Reading a nanobody interface with a mobile element protein

The target, a mobile element protein: MLRITALCLLCMILAGCPRVEPGSTAAVRRIVGTDLIGARGATAEDQRKIDRTIVGLCAPNVYTRDECTRHGTLTSRPL

The starting binder, a nanobody: QVQLQESGGGLVQAGGSLRLSCAASGGIFFLYAMAWFRQAPGKAREFAAGISFNGDTTDYEDSVKGRFTISRDNAKNTMYLQMNSLKPEDTAVYYCAAAPFGSGYDLSDEDEYDYWGKGTQVTVSS

Backbone model:
Amino acid sequence: MLRITALCLLCMILAGCPRVEPGSTAAVRRIVGTDLIGARGATAEDQRKIDRTIVGLCAPNVYTRDECTRHGTLTSRPL
Amino acid sequence: QVQLQESGGGLVQAGGSLRLSCAASGGIFFLYAMAWFRQAPGKAREFAAGISFNGDTTDYEDSVKGRFTISRDNAKNTMYLQMNSLKPEDTAVYYCAAAPFGSGYDLSDEDEYDYWGKGTQVTVSS
Repeated sequence: MLRITALCLLCMILAGCPRVEPGSTAAVRRIVGTDLIGARGATAEDQRKIDRTIVGLCAPNVYTRDECTRHGTLTSRPL
Repeated sequence: QVQLQESGGGLVQAGGSLRLSCAASGGIFFLYAMAWFRQAPGKAREFAAGISFNGDTTDYEDSVKGRFTISRDNAKNTMYLQMNSLKPEDTAVYYCAAAPFGSGYDLSDEDEYDYWGKGTQVTVSS
């Protein structure tokens, strides 16, 4: 027999979801993830779209300086 | 956004040298590939030299190889073009341009560049 109070306390203990403020760098980072770092587009124009997006995430520090440098290094080399 | 300001243009005799500077503001300079394009009177704008965001890759138009050297100083947010052995054919307005990272692998493609300076005049007299 599961008590409602015990279930609520367990949810509070287990509901350790990080609290992020709307528009914070942490909130944006959680939504977009980091899989775009080093991503290659199928065409030069698609690569430009990716690269503009990455710079837009680098400027407010959604991505770290090291991640931004790594993206550039990974995508600047010929395939 | 990113603002680019060229300087160092002027009048020089053939065989002389000039150093162009492109100062960048309003962005994160070390994330941008940079290039110099030039436009002679009555001609289309053409690539002169380009440099990757970290400086590891450079590219030159064939007519300037060995005479022009592109470089960058990320601490000063500035790109340079050292122009030696100048010829009258080098007379043009020189533009600096910037693109995120290197927007693919073709530093010479004018369409890769999002930001442009106003240009600086270089005149090489015979």

The site is helical, running from target Ala44 to Ser76, with charged Arg48, Asp51 and Arg52 preceding nonpolar Ile54, Val55 and Cys58. Numbering is sequential along each chain, without an antibody scheme. Every structure and binding effect here is computed, not measured. Each candidate is built on the current lead, initially the starting binder.

In binder CDR1, Phe30 rests against target Arg65. What is your best estimate: does F30G strengthen, weaken or preserve binding? Prediction: it strengthens binding. Gly30 keeps no steady target contact, so contacts alone do not explain the gain. F30G joins the current lead.

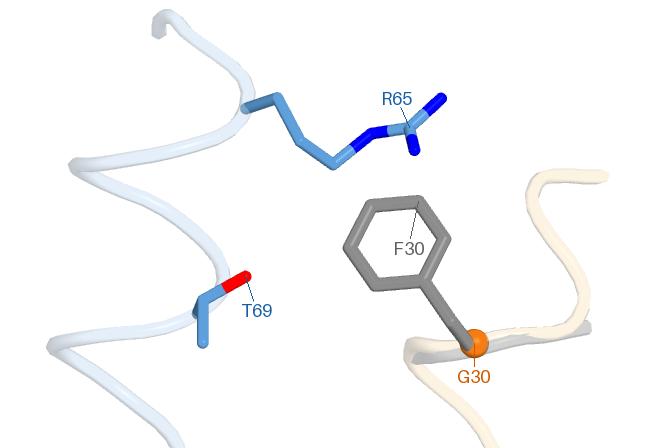
F30G near target Arg65 and Thr69, with the old side chain gray, the new residue orange and target residues blue. These views use one predicted model apiece and draw its polar contacts as dashes; the text counts only contacts that most of the models share.

In CDR3, Gly104 grazes target Thr75 and Ser76. Would you classify G104K as enhancing, neutral or detrimental? Prediction: neutral. Lys104 forms a salt bridge with target Asp51 and packs against Thr75, but the cost of ordering and desolvating a lysine may cancel the benefit. Gly104 stays.

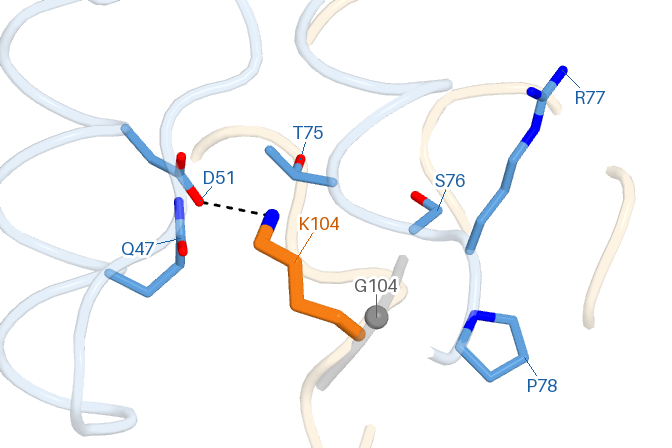
G104K with target Gln47, Asp51 and Thr75 to Pro78.

Binder Leu31, in CDR1, sits against target Val55, Cys58 and Cys68. Does L31G leave affinity intact? Prediction: no, affinity drops sharply. Gly31 only brushes Val55, probably leaving this nonpolar patch unfilled. The lead keeps leucine.

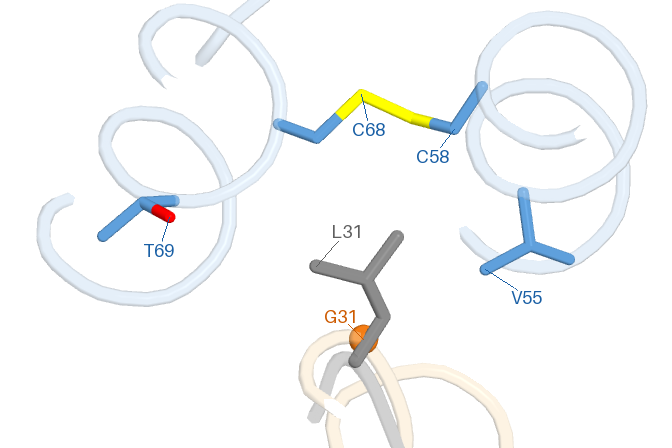
L31G with target Val55, Cys58, Cys68 and Thr69.

L31I changes that same leucine, while S103T changes a CDR3 serine lightly touching target Gly72 and Ser76. Does this candidate gain or lose affinity? Prediction: it loses a great deal. Ile31 retains leucine's partners, and Thr103 has no steady contact. Branching near the backbone may fit poorly at either position, but the effects cannot be separated. Neither mutation is kept.

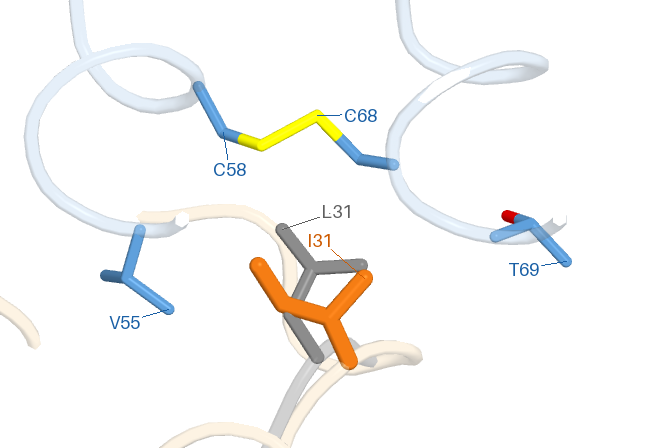
L31I with target Val55, Cys58, Cys68 and Thr69.

Tyr32, also in CDR1, leans on target Val55. Would you expect Y32D to strengthen, weaken or preserve binding? Prediction: it weakens binding greatly. No reliable bound arrangement emerges, so new contacts cannot be described. A short, charged side chain is plausibly a poor cover for valine. Tyr32 stays.

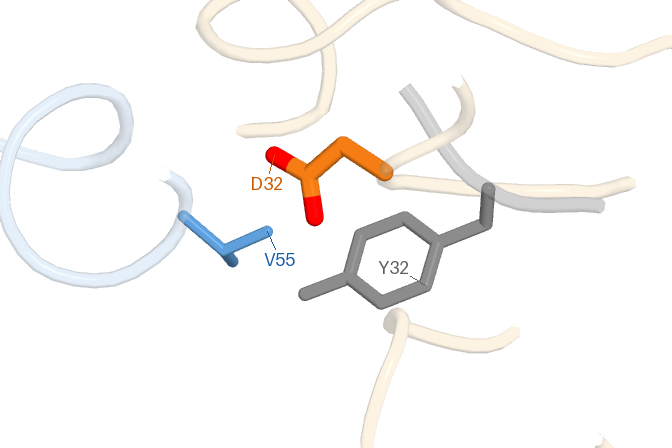
Y32D with target Val55.

Return to binder Gly104, at the fringe of target Thr75 and Ser76. Is G104A enhancing, neutral or detrimental? Prediction: neutral. Ala104 touches the same residues just as lightly, suggesting room for a side chain but little reward. The lead is unchanged.

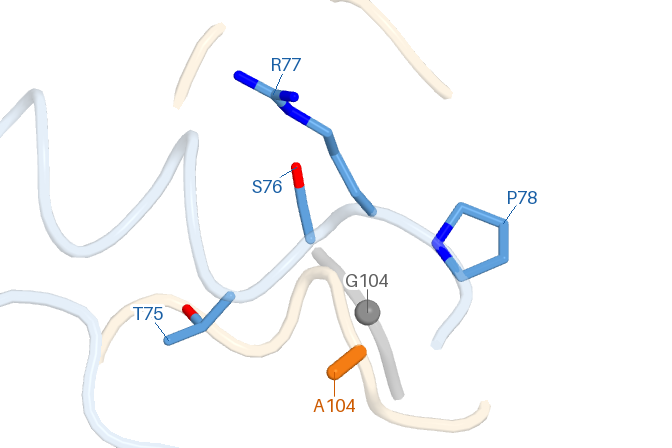
G104A with target Thr75, Ser76, Arg77 and Pro78.

Pro100, in CDR3, nestles against target Asp51, Arg52 and Val55. Does affinity survive P100R? Prediction: no, it falls steeply. The modelled placement of the binder becomes uncertain. Proline's compact ring may both fit this spot and hold the loop in shape, which arginine would struggle to do. Pro100 remains.

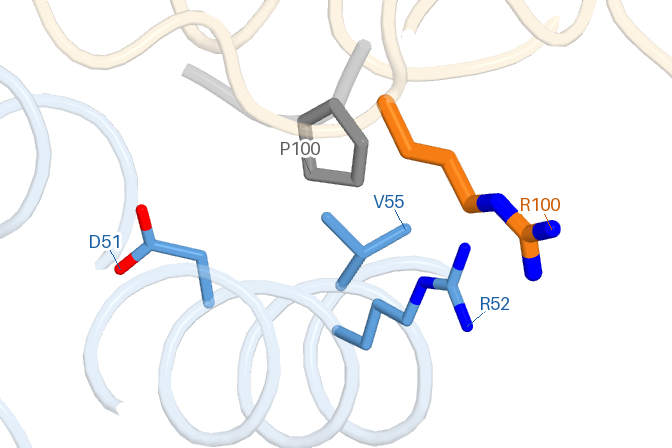
P100R with target Asp51, Arg52 and Val55.

Y32L replaces the binder tyrosine lying on target Val55. Is affinity gained or lost against the current lead? Prediction: it is lost. Leu32 makes no lasting target contact. Being nonpolar seems insufficient here, and the ring's reach or shape may matter. The mutation is dropped.

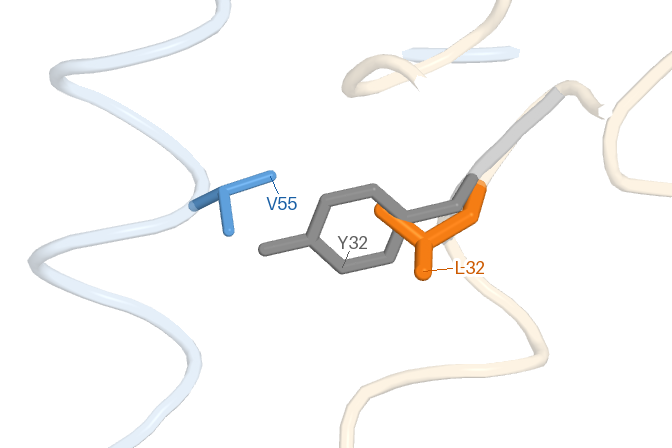
Y32L with target Val55.

Now L31I, at the target's Val55 patch, comes with Y105N. In CDR3, Tyr105 packs against target Gln47 and hydrogen bonds to Asp51 and the backbone of Gln47 and Arg48. Do you estimate stronger, weaker or preserved binding? Prediction: much weaker. Ile31 keeps the same neighbours, while Asn105 loses steady contact, perhaps being too short. Either mutation could be responsible, and neither is retained.

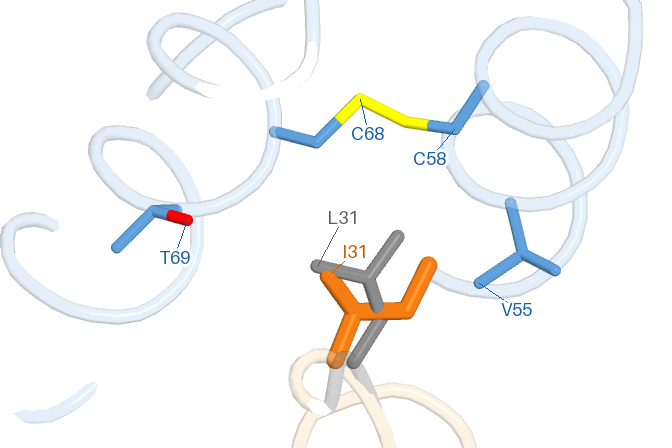
L31I with target Val55, Cys58, Cys68 and Thr69.

Another candidate pairs L31I with D114N, altering both the leucine on the Val55 patch and a CDR3 aspartate salt-bridged to target Arg52. Enhancing, neutral or detrimental? Prediction: strongly detrimental. Ile31 still meets the patch, and uncharged Asn114 touches Arg52 without the bridge. Losing that attraction may hurt, but every L31I candidate so far fares badly, making isoleucine a suspect too. Both are set aside.

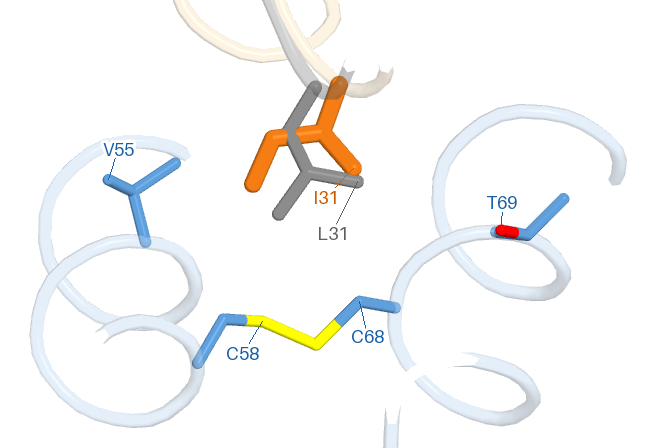
L31I beside target Val55, Cys58, Cys68 and Thr69.

P100K puts lysine where the binder's proline meets target Asp51, Arg52 and Val55. Is affinity left intact? Prediction: no, it drops heavily. As with arginine, there is no dependable docked structure. A nearby aspartate apparently cannot make up for losing proline, and target Arg52 may repel the added charge. Proline stays.

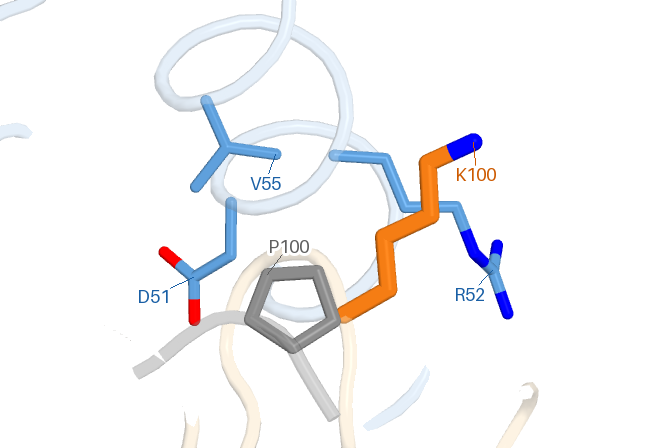
P100K, overlaid on the earlier design's pose, with target Asp51, Arg52 and Val55.

P100T changes that proline, and Y105F removes the hydroxyl from the binder tyrosine hydrogen bonded to target Gln47, Arg48 and Asp51. Does the pair gain or lose affinity? Prediction: it loses substantially. Thr100 contacts Asp51 and Val55 but not Arg52, and Phe105 merely skims target Arg77. A looser loop, lost hydrogen bonds or both could explain this. Neither is adopted.

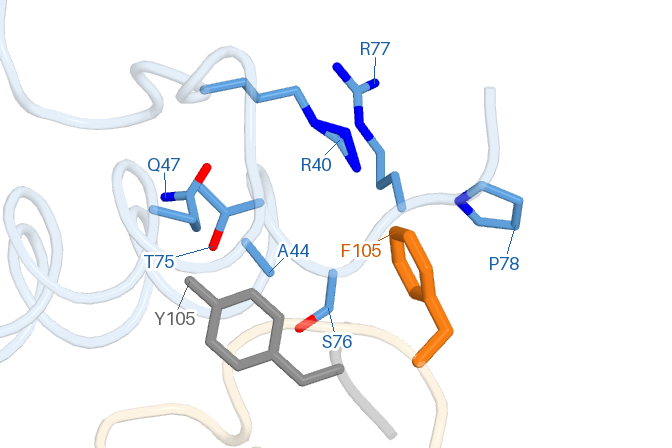
Y105F with target Arg40, Ala44, Gln47 and Thr75 to Pro78.

In the current lead, Phe53 of CDR2 lies on target Gly72, while Phe101 of CDR3 contacts Asp51, Ile54, Val55, Cys68, His71 and Gly72. Do F53W and F101Y together strengthen, weaken or preserve binding? Prediction: they strengthen it. Trp53 covers Thr69 as well as Gly72. Tyr101 keeps most of the packing and now hydrogen bonds to the Cys68 backbone. Broader coverage and a satisfied hydroxyl may each help, though neither is tested alone. Both join the current lead.

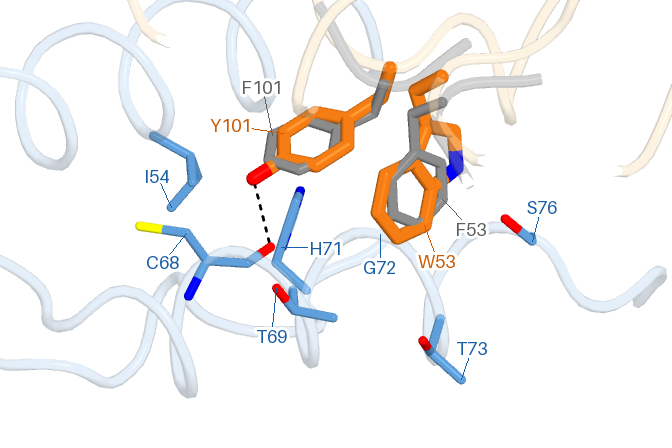
F53W and F101Y with target Ile54, Cys68, Thr69, His71, Gly72, Thr73 and Ser76.

Glu112, in CDR3, packs against target Arg48 and forms a salt bridge with it. How would you classify E112S: enhancing, neutral or detrimental? Prediction: neutral. Ser112 scarcely reaches Arg48, so the bridge seems to contribute little, perhaps because water competes for the charges. Glu112 is retained.

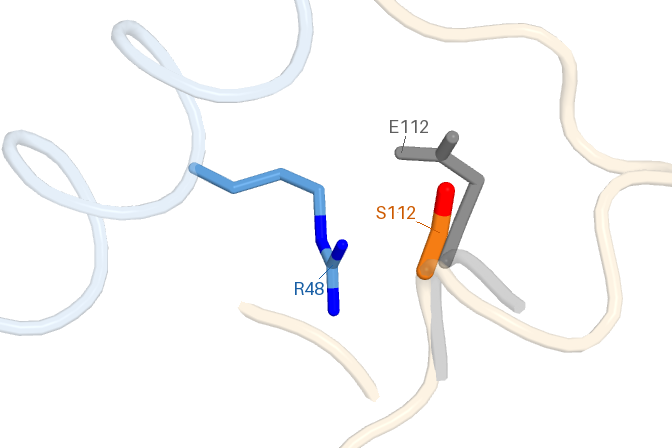
E112S with target Arg48.

Binder Trp53 covers target Thr69 and Gly72, and Tyr101 sits between Val55 and His71, bonded to the Cys68 backbone. Do W53Y and Y101W leave affinity intact? Prediction: no, it declines sharply. Tyr53 keeps Gly72 and hydrogen bonds to the Thr73 backbone, but loses Thr69. Trp101 keeps the backbone bond and adds packing against Cys58 and Cys68. The contacts do not explain so large a loss, though crowding at 101 or reduced coverage at 53 might. The lead stands.

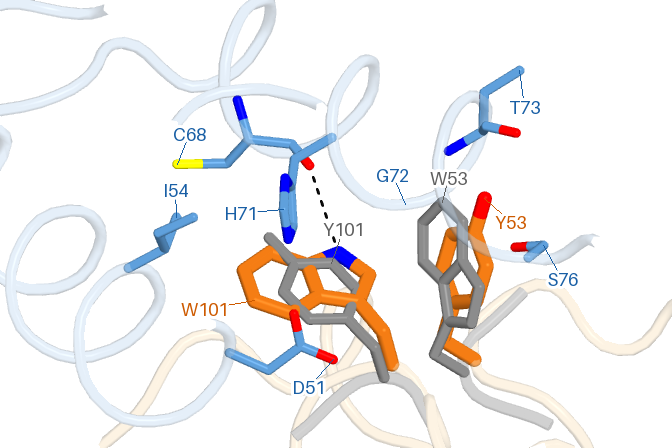
W53Y and Y101W with target Asp51, Ile54, Cys68, His71, Gly72, Thr73 and Ser76.

Y32W enlarges the binder ring on target Val55, and E112Y replaces the glutamate paired with target Arg48. Is affinity gained or lost? Prediction: it is lost. Trp32 still touches Val55, and Tyr112 lies against Arg48 without a salt bridge. Since serine also gives up that bridge at little cost, added bulk at either position is the likelier cause. Neither is carried forward.

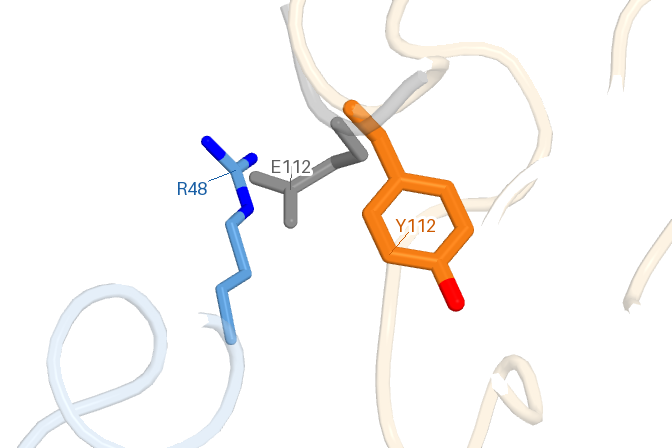
E112Y with target Arg48.

The best design overall carries F30G, F53W and F101Y. It is predicted to bind far better than the starting nanobody, with a confidently modelled interface.

Its sequence: QVQLQESGGGLVQAGGSLRLSCAASGGIFGLYAMAWFRQAPGKAREFAAGISWNGDTTDYEDSVKGRFTISRDNAKNTMYLQMNSLKPEDTAVYYCAAAPYGSGYDLSDEDEYDYWGKGTQVTVSS

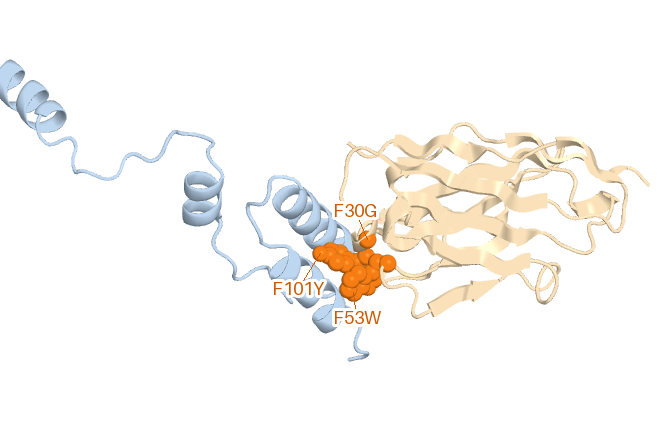
The final complex, with the target pale blue, the binder pale orange and side chains differing from the start as orange spheres.

What, then, does this target want? The predictions favor close-fitting cover around its Val55, supplied by binder Leu31, Tyr32, Pro100 and Tyr101, with Ile28 against target Cys58, Ala59 and Arg65. They favor leucine at 31, tyrosine at 32 and compact proline at 100. As a pair, they favor Trp53 over target Thr69 and Gly72, and Tyr101 bonded to the target's Cys68 backbone.

Binder Ser103, which now hydrogen bonds to target Thr75, Tyr105, which now packs against Arg48, and Asp114, paired with Arg52, are prudent to keep, although each is changed only alongside another mutation. Glycine is preferred to phenylalanine at binder position 30, while 104 accepts alanine or lysine and 112 accepts serine.

The predictions argue against glycine and possibly isoleucine at 31, aspartate or leucine at 32, long positive side chains at 100, and the pairings of Tyr53 with Trp101 and Trp32 with Tyr112. An extra salt bridge or a larger ring does not by itself improve predicted binding.